# Notebook: a nanobody on a Streptomyces phosphopantetheinyl transferase

The target is a 4'-phosphopantetheinyl transferase from Streptomyces, an enzyme of the family that loads carrier proteins with their phosphopantetheine arm. The binder is a nanobody, numbered sequentially along the chain shown.

Target sequence: MSERHTPAPADDGTLAPSTPTVALAAPGVHIAIARIDDILATATALHRLQPSDRHTAAAMPTWRAREHLAGRALLRTLLANTFGQSHAHRPVVPEPAGRPRLGGQPRLGISISHSGGYAAAAVGEGLDVGIDIQIPRPPSPGMIRRCCSPHTAARLTTLHPQHAAHLFARIWSVQEACVKARGTGLSGAPWKITADPDADNGRWDSLRWLRPPWPANTATKAPTIACAIAFGTPIGSTAHPDNPADAQQRTSRTAGPNQRSRMLPIPAP

Starting nanobody: QVQLVESGGGLVQPGRSLRLSCAASGYILSKSVTAWYRQAPGKQRELVASIFSDDFTVYADSVKGRFTISRDNGKNTVYLQMNSLKPEDTAVYYCNVNVNQYWGQGTQVTVSS

Computed backbone of the complex, before any changes:
Amino acid sequence: MSERHTPAPADDGTLAPSTPTVALAAPGVHIAIARIDDILATATALHRLQPSDRHTAAAMPTWRAREHLAGRALLRTLLANTFGQSHAHRPVVPEPAGRPRLGGQPRLGISISHSGGYAAAAVGEGLDVGIDIQIPRPPSPGMIRRCCSPHTAARLTTLHPQHAAHLFARIWSVQEACVKARGTGLSGAPWKITADPDADNGRWDSLRWLRPPWPANTATKAPTIACAIAFGTPIGSTAHPDNPADAQQRTSRTAGPNQRSRMLPIPAP
Amino acid sequence: QVQLVESGGGLVQPGRSLRLSCAASGYILSKSVTAWYRQAPGKQRELVASIFSDDFTVYADSVKGRFTISRDNGKNTVYLQMNSLKPEDTAVYYCNVNVNQYWGQGTQVTVSS
Repeated sequence: MSERHTPAPADDGTLAPSTPTVALAAPGVHIAIARIDDILATATALHRLQPSDRHTAAAMPTWRAREHLAGRALLRTLLANTFGQSHAHRPVVPEPAGRPRLGGQPRLGISISHSGGYAAAAVGEGLDVGIDIQIPRPPSPGMIRRCCSPHTAARLTTLHPQHAAHLFARIWSVQEACVKARGTGLSGAPWKITADPDADNGRWDSLRWLRPPWPANTATKAPTIACAIAFGTPIGSTAHPDNPADAQQRTSRTAGPNQRSRMLPIPAP
Repeated sequence: QVQLVESGGGLVQPGRSLRLSCAASGYILSKSVTAWYRQAPGKQRELVASIFSDDFTVYADSVKGRFTISRDNGKNTVYLQMNSLKPEDTAVYYCNVNVNQYWGQGTQVTVSS
């Protein structure tokens, strides 16, 4: 009788919502995106900050401290909502190359990004993750030559500057997300990662990436911020895509009918 | 303008099957990630299944082996075949494209004896 449904949160032409946008970007991949000012105005998000977060921020200029605290509050909100309060209270500890890790929980990958007054956070269950957001800005010719294939570079130089800025941000955000997922810093050579600016998802190496929409609002004339999330099985894990010892993956990725296309060995005739 | 139209919901007995459809206009599903979500009254929305542009698929543990997501690029339509339905599968099922970017209005699935 009643087939009424509850609509999804409104993104039908409204600029970025005043509350965090939270999504399950893929199984085991959780993301949150919000304005820094909105995060810092949210009492429950601020109450999740830990003393170590505030101590780290105290050594920063005010503008950088705001970004840092907003990113940490957003990450901790995502952890609390997905995995419970005990995970949200764990220290955030950088690896030597700078990739953040959740203390005492090596199975959860985490990543934070901020750009243009926005913050983004990601959590991966048994997965490396990297999230990157980029406000579109006109790229220099040198940056185009370094970060883009010759075909893409030629395309960018013929576009209106605002469109070129947007497309470049889509390329760079994927490059950065992939490097962040692997935790390689500059040694990961992000400029060498090819990302089709017209595709909404893709692969690089053993990672998958996708471009979650920046609050899906294209009705305004404001530049759309580019967002990319990259994820994959941690390097150095003994898990193969088919290995049942990977507990988060026990039910799934390799056993379903469609999962067989992911098996690497091509069948011999 | 992008529109997602779900269909195929209804009332069925446990153990039966339903096939949900999500037909898109104004957006090319073969280039995106399409997913089915469901929400039962008083519960959080959960991801049921996703299909990527290269036909890679992922399923929630609760539906694995019973549900199959697929895409027909010629019809620009994504399907959810739901076999061996259980009362706990009762929910409003939503089609989603590109991680919260576009949502259908939902279709009710009720599994009841």

Every structure here is modelled, and whether an edit helps, hurts or leaves binding alone is likewise a computed judgement, not a laboratory measurement.

In the starting model, the nanobody lies across a mixed surface. CDR2 does much of the work: Phe52 packs on the target's Asn201, Arg208 and Phe231, Ser53 hydrogen-bonds to Asn201, Asp54 forms a salt bridge with Arg208, Phe56 packs on that same arginine, and Val58 rests on Pro27. From CDR1, Tyr27 hydrogen-bonds to the target's Asp200 and Val33 packs on Asn201. Framework residues Tyr37 and Leu47 meet Leu24, while Val99 and Gln101 of CDR3 and the neighbouring Trp103 cover Ala25, Pro212, Pro213 and Ala8.

## 1. Tyrosine 27 to serine

The first edit is in CDR1, where Tyr27 hydrogen-bonds to the target's Asp200. Serine keeps a hydroxyl but loses the aromatic ring.

The predicted effect is positive, and this mutant becomes the running best. Ser27 itself has no lasting contact with the target. The pose moves, and two neighbours take up the work: Ser32 now hydrogen-bonds to Asp200, and Lys31 does so to Asn201 through its backbone. Removing the bulky ring may give the loop room to make this exchange.

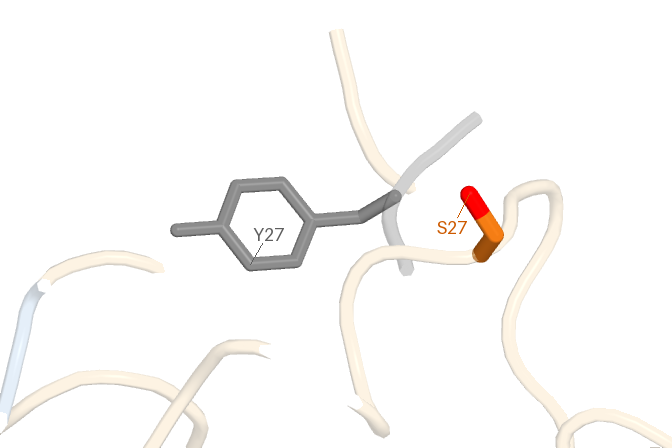
Close-up of tyrosine 27 to serine, with the old binder laid onto the new pose and no target residue close enough to be drawn; the old side chain is gray, the new one orange and the target's residues blue. These views use one predicted model apiece and draw its polar contacts as dashes; a bond that most other predictions lack is treated as absent in the text.

## 2. Tyrosine 59 to leucine

Tyr59, at the edge of CDR2, only grazes the target's Pro27. The edit replaces its ring and hydroxyl with a smaller, purely greasy side chain.

In silico, the mutant performs on a par with the running best, which stays in place. Leu59 has the same marginal contact with Pro27, and although the pose moves and Trp103 gives up its packing on Pro9, the prediction hardly changes. A residue that contributes little probably has little to lose.

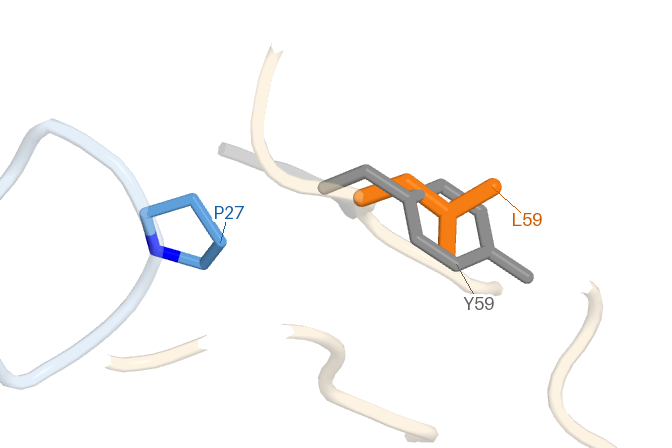
Close-up of tyrosine 59 to leucine, with the target's Pro27.

## 3. Serine 53 to aspartate

Ser53 sits in the middle of CDR2 and hydrogen-bonds to the target's Asn201 through both its backbone and its side chain. Aspartate is somewhat larger and brings a negative charge.

This mutant underperforms the running best by a wide margin, so Ser53 stays. The model no longer settles on a dependable arrangement, leaving no new contacts to interpret. The added bulk or charge may be unwelcome where a small hydroxyl fits.

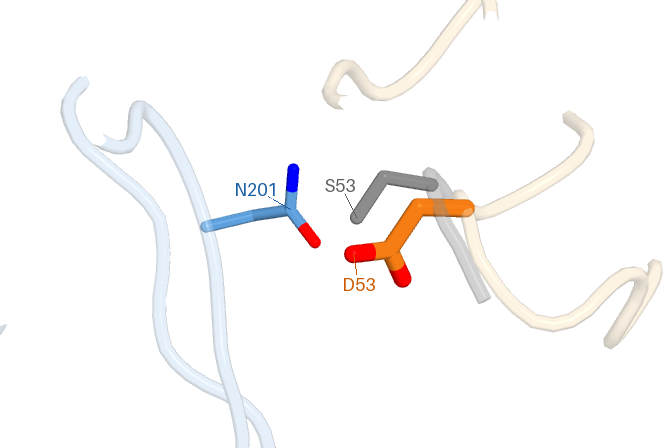
Close-up of serine 53 to aspartate, with the target's Asn201.

## 4. Serine 53 to histidine

The same serine, with the same pair of hydrogen bonds to Asn201, is now exchanged for histidine, a polar ring much larger than the original side chain.

The predicted effect is again strongly negative, and the running best is unchanged. Here too the modelled complex loses its definition. Histidine can hydrogen-bond, so polarity alone does not seem to be enough; size is the likelier obstacle.

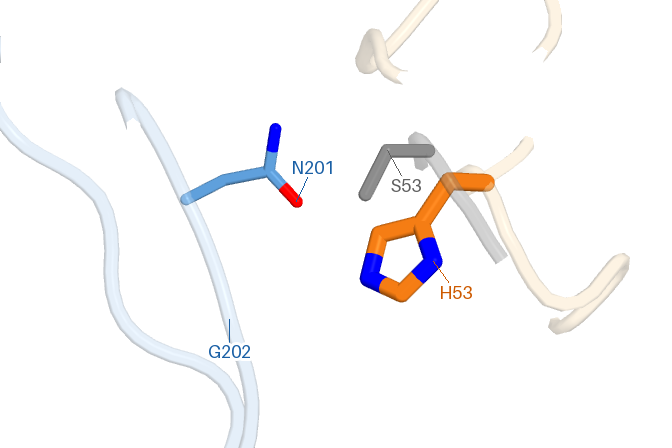
Close-up of serine 53 to histidine, with the target's Asn201 and Gly202.

## 5. Aspartate 54 to asparagine

Next door, Asp54 forms a salt bridge with the target's Arg208. Asparagine is nearly the same size and still polar, but it has no charge.

The mutant falls far behind the running best, which keeps its aspartate. No reliable placement of the nanobody emerges. Because the two side chains are so alike in size, the missing negative charge opposite an arginine is the likely cause.

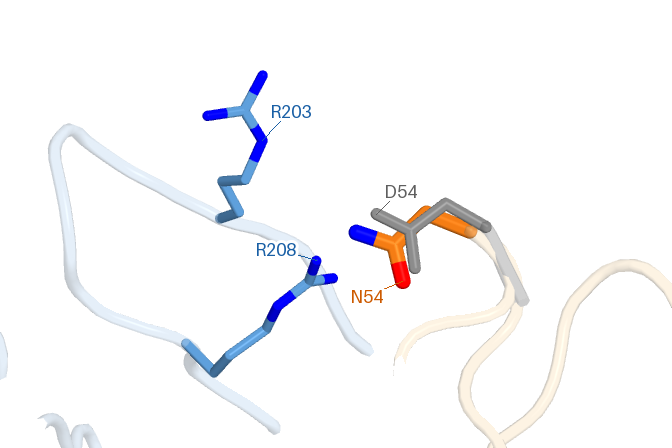
Close-up of aspartate 54 to asparagine, with the variant laid onto the earlier design's pose and the target's Arg203 and Arg208.

## 6. Valine 33 to serine

Val33, in CDR1, packs on the target's Asn201 and Leu210 in the running best. The edit puts a small polar side chain in its place.

In silico, the loss is large, and valine is retained. The prediction gives no trustworthy pose for Ser33. Serine offers less greasy surface to cover Leu210, which plausibly weakens this part of the interface.

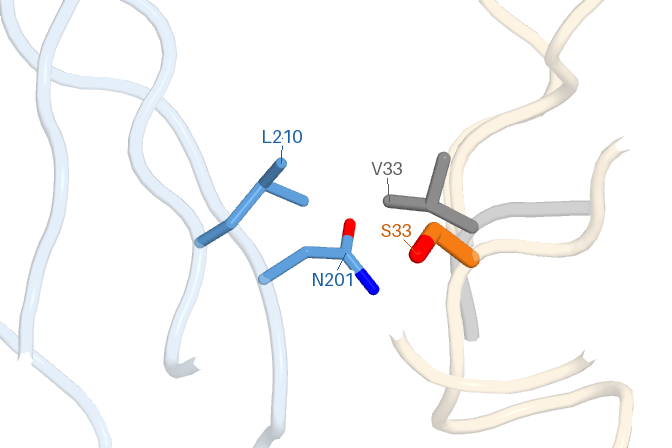
Close-up of valine 33 to serine, with the target's Asn201 and Leu210.

## 7. Valine 58 to leucine

Val58, late in CDR2, packs on the target's Pro27. Leucine is just as apolar and slightly larger.

This mutant outperforms the running best by a wide margin and replaces it. With a shift in pose, Leu58 still covers Pro27 and now also packs on Phe231. The extra length probably lets one side chain serve both greasy neighbours.

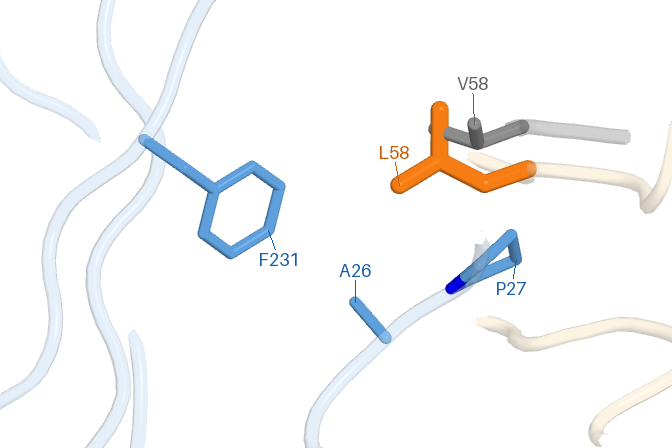
Close-up of valine 58 to leucine, with the target's Ala26, Pro27 and Phe231.

## 8. Glutamine 101 to tyrosine

Gln101, in CDR3, packs on the target's Pro213. Tyrosine offers a broad aromatic ring instead.

The predicted effect is strongly negative, and glutamine stays. Yet Tyr101 gains contacts: it packs on His5 as well as Pro213 and hydrogen-bonds to His5 through its backbone. Tyr102 also reaches His5, and Trp103 packs on Ala8. Meanwhile the pose moves and Gln44 loses its hydrogen bond to the backbone of the target's Asn81. That loss may matter, but the contacts do not fully explain so large a drop.

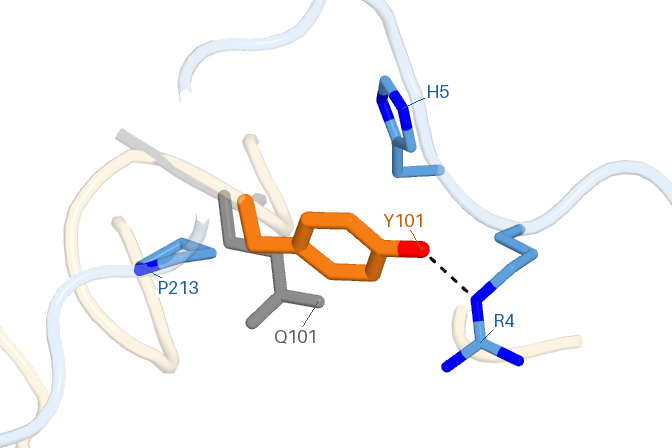
Close-up of glutamine 101 to tyrosine, with the target's Arg4, His5 and Pro213.

## 9. Phenylalanine 52 to tyrosine

Phe52, in CDR2, packs on the target's Asn201, Arg208, Leu210 and Phe231. Tyrosine keeps the ring and adds one hydroxyl.

The mutant underperforms plainly, though not drastically, and the running best holds. Tyr52 keeps all of these neighbours except Phe231, while Val99 lets go of Leu210. The added polar group is probably a poor match for the greasy end of this site.

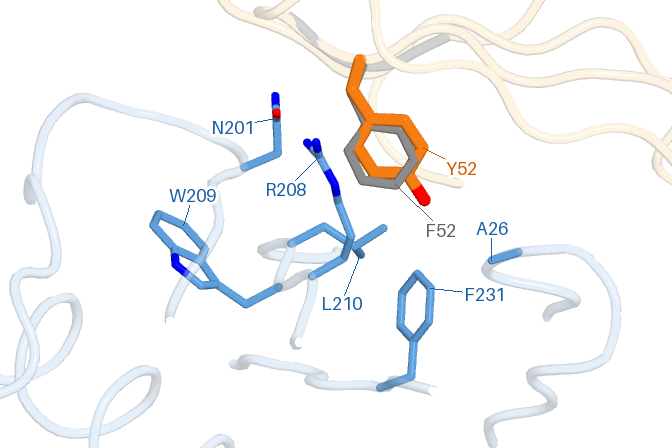
Close-up of phenylalanine 52 to tyrosine, with the target's Ala26, Asn201, Arg208, Trp209, Leu210 and Phe231.

## 10. Phenylalanine 56 to aspartate

Phe56, further along CDR2, packs on the target's Arg208. Aspartate gives up the ring for a small negative charge.

Prediction puts this mutant level with the running best, so phenylalanine is kept. Asp56 forms a salt bridge with Arg203, while the pose moves and Val99 again loses Leu210. The new charge pairing may compensate for the lost packing.

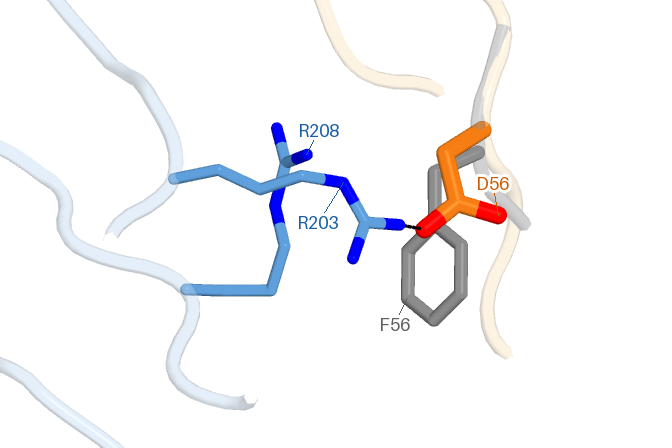
Close-up of phenylalanine 56 to aspartate, with the target's Arg203 and Arg208.

## 11. Phenylalanine 52 to asparagine

Back at Phe52, with its four target neighbours, the edit now removes the ring altogether and leaves a short polar side chain.

The predicted effect is strongly negative; the running best remains. The nanobody adopts a different pose, in which Asn52 packs on the target's His47 and touches none of its former partners. Losing the aromatic, apolar surface likely removes much of what holds this site together.

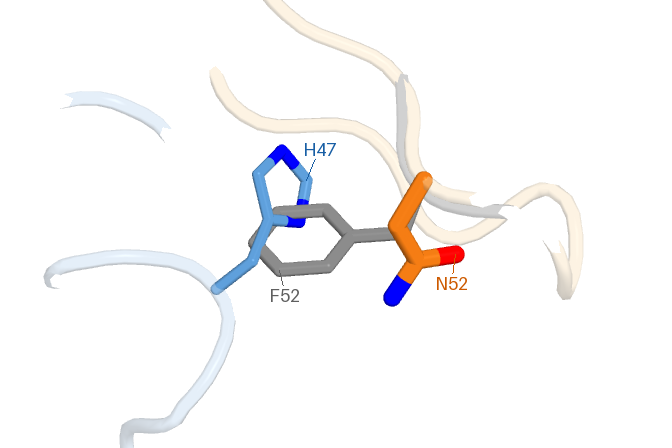
Close-up of phenylalanine 52 to asparagine, with the old binder laid onto the new pose and the target's His47.

## 12. Serine 53 to tyrosine

Ser53, still bonded twice to Asn201, is tested once more, this time with a large aromatic side chain.

The mutant ranks far below the running best in silico, and serine survives. Tyr53 packs on Asn201 and Gly202, but both hydrogen bonds to Asn201 are gone. The pose moves, Gln44 loses the backbone of Asn81, and Val99 loses Leu210. As with the other replacements here, a side chain bigger than serine seems hard to fit.

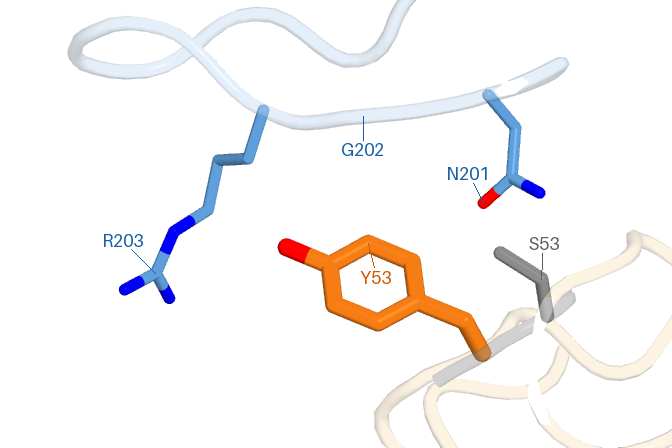
Close-up of serine 53 to tyrosine, with the target's Asn201, Gly202 and Arg203.

## 13. Phenylalanine 56 to arginine

At Phe56, which packs on Arg208, the edit introduces a long, positively charged side chain.

It underperforms heavily, and the running best does not change. The model finds no convincing pose. Another positive charge beside the target's Arg203 and Arg208 would be expected to repel, in contrast to the aspartate tried at this position.

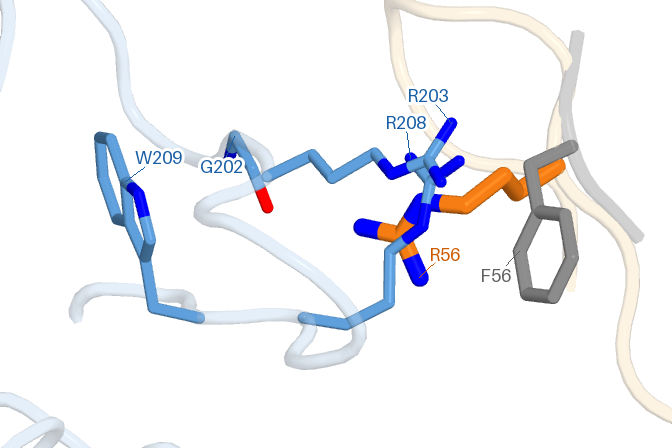
Close-up of phenylalanine 56 to arginine, with the variant laid onto the earlier design's pose and the target's Gly202, Arg203, Arg208 and Trp209.

## 14. Serine 27 to phenylalanine

The last edit returns to CDR1. Ser27 has no lasting contact with the target, and phenylalanine restores an aromatic ring there without tyrosine's hydroxyl.

The predicted effect is positive, and the mutant becomes the running best. Phe27 does not touch the target steadily either. Instead the pose moves, and Asn98 of CDR3 hydrogen-bonds to Asp200 and to the backbone of Arg211, while Val99 gives up Leu210. The benefit appears to be indirect, and the contacts do not show how the ring brings it about.

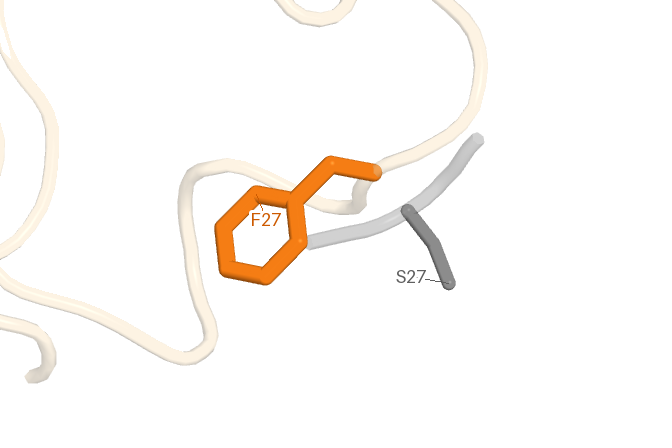
Close-up of serine 27 to phenylalanine, with no target residue close enough to be drawn.

## The final design and what this target wants

The overall best is the last mutant, which carries phenylalanine 27 and leucine 58 and is predicted to bind far better than the start.

Final nanobody: QVQLVESGGGLVQPGRSLRLSCAASGFILSKSVTAWYRQAPGKQRELVASIFSDDFTLYADSVKGRFTISRDNGKNTVYLQMNSLKPEDTAVYYCNVNVNQYWGQGTQVTVSS

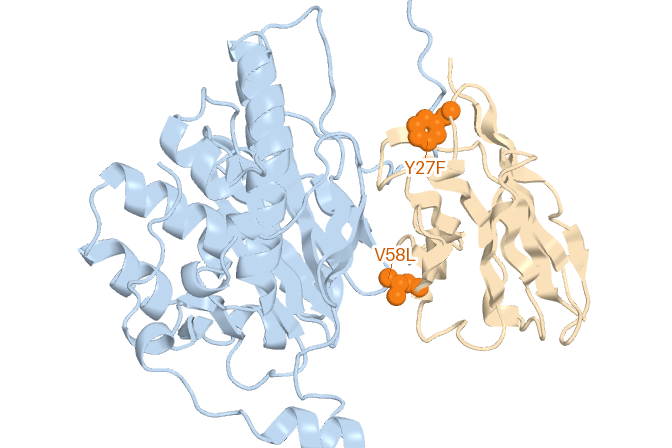
The whole final complex, with the target pale blue, the binder pale orange and the side chains that differ from the start shown as orange spheres.

The predictions favor a CDR2 that alternates greasy and polar roles. Position 52 wants a plain aromatic ring against Asn201, Arg208, Leu210 and Phe231; even one hydroxyl costs something, and a short polar residue costs much more. Position 53 wants a small serine bonded to Asn201, since all three larger replacements do badly. Position 54 wants a negative charge for Arg208. Position 56 accepts a ring or a negative charge, but a positive one should be avoided near Arg203 and Arg208. Position 58 favors leucine, which spans Pro27 and Phe231.

In CDR1, position 33 favors apolar valine over serine. Position 27 is less clear: serine improves on tyrosine, and phenylalanine later improves on serine in a background that already has leucine 58, all without steady contact from the new residue. It seems to act through its neighbours, so no simple rule follows.

In CDR3, glutamine is favored over tyrosine at position 101, a reminder that more contacts need not mean a better prediction. Asn98, bonded to Asp200 and Arg211, and Gln44, bonded to Asn81, look useful in the final model, but neither is tested directly.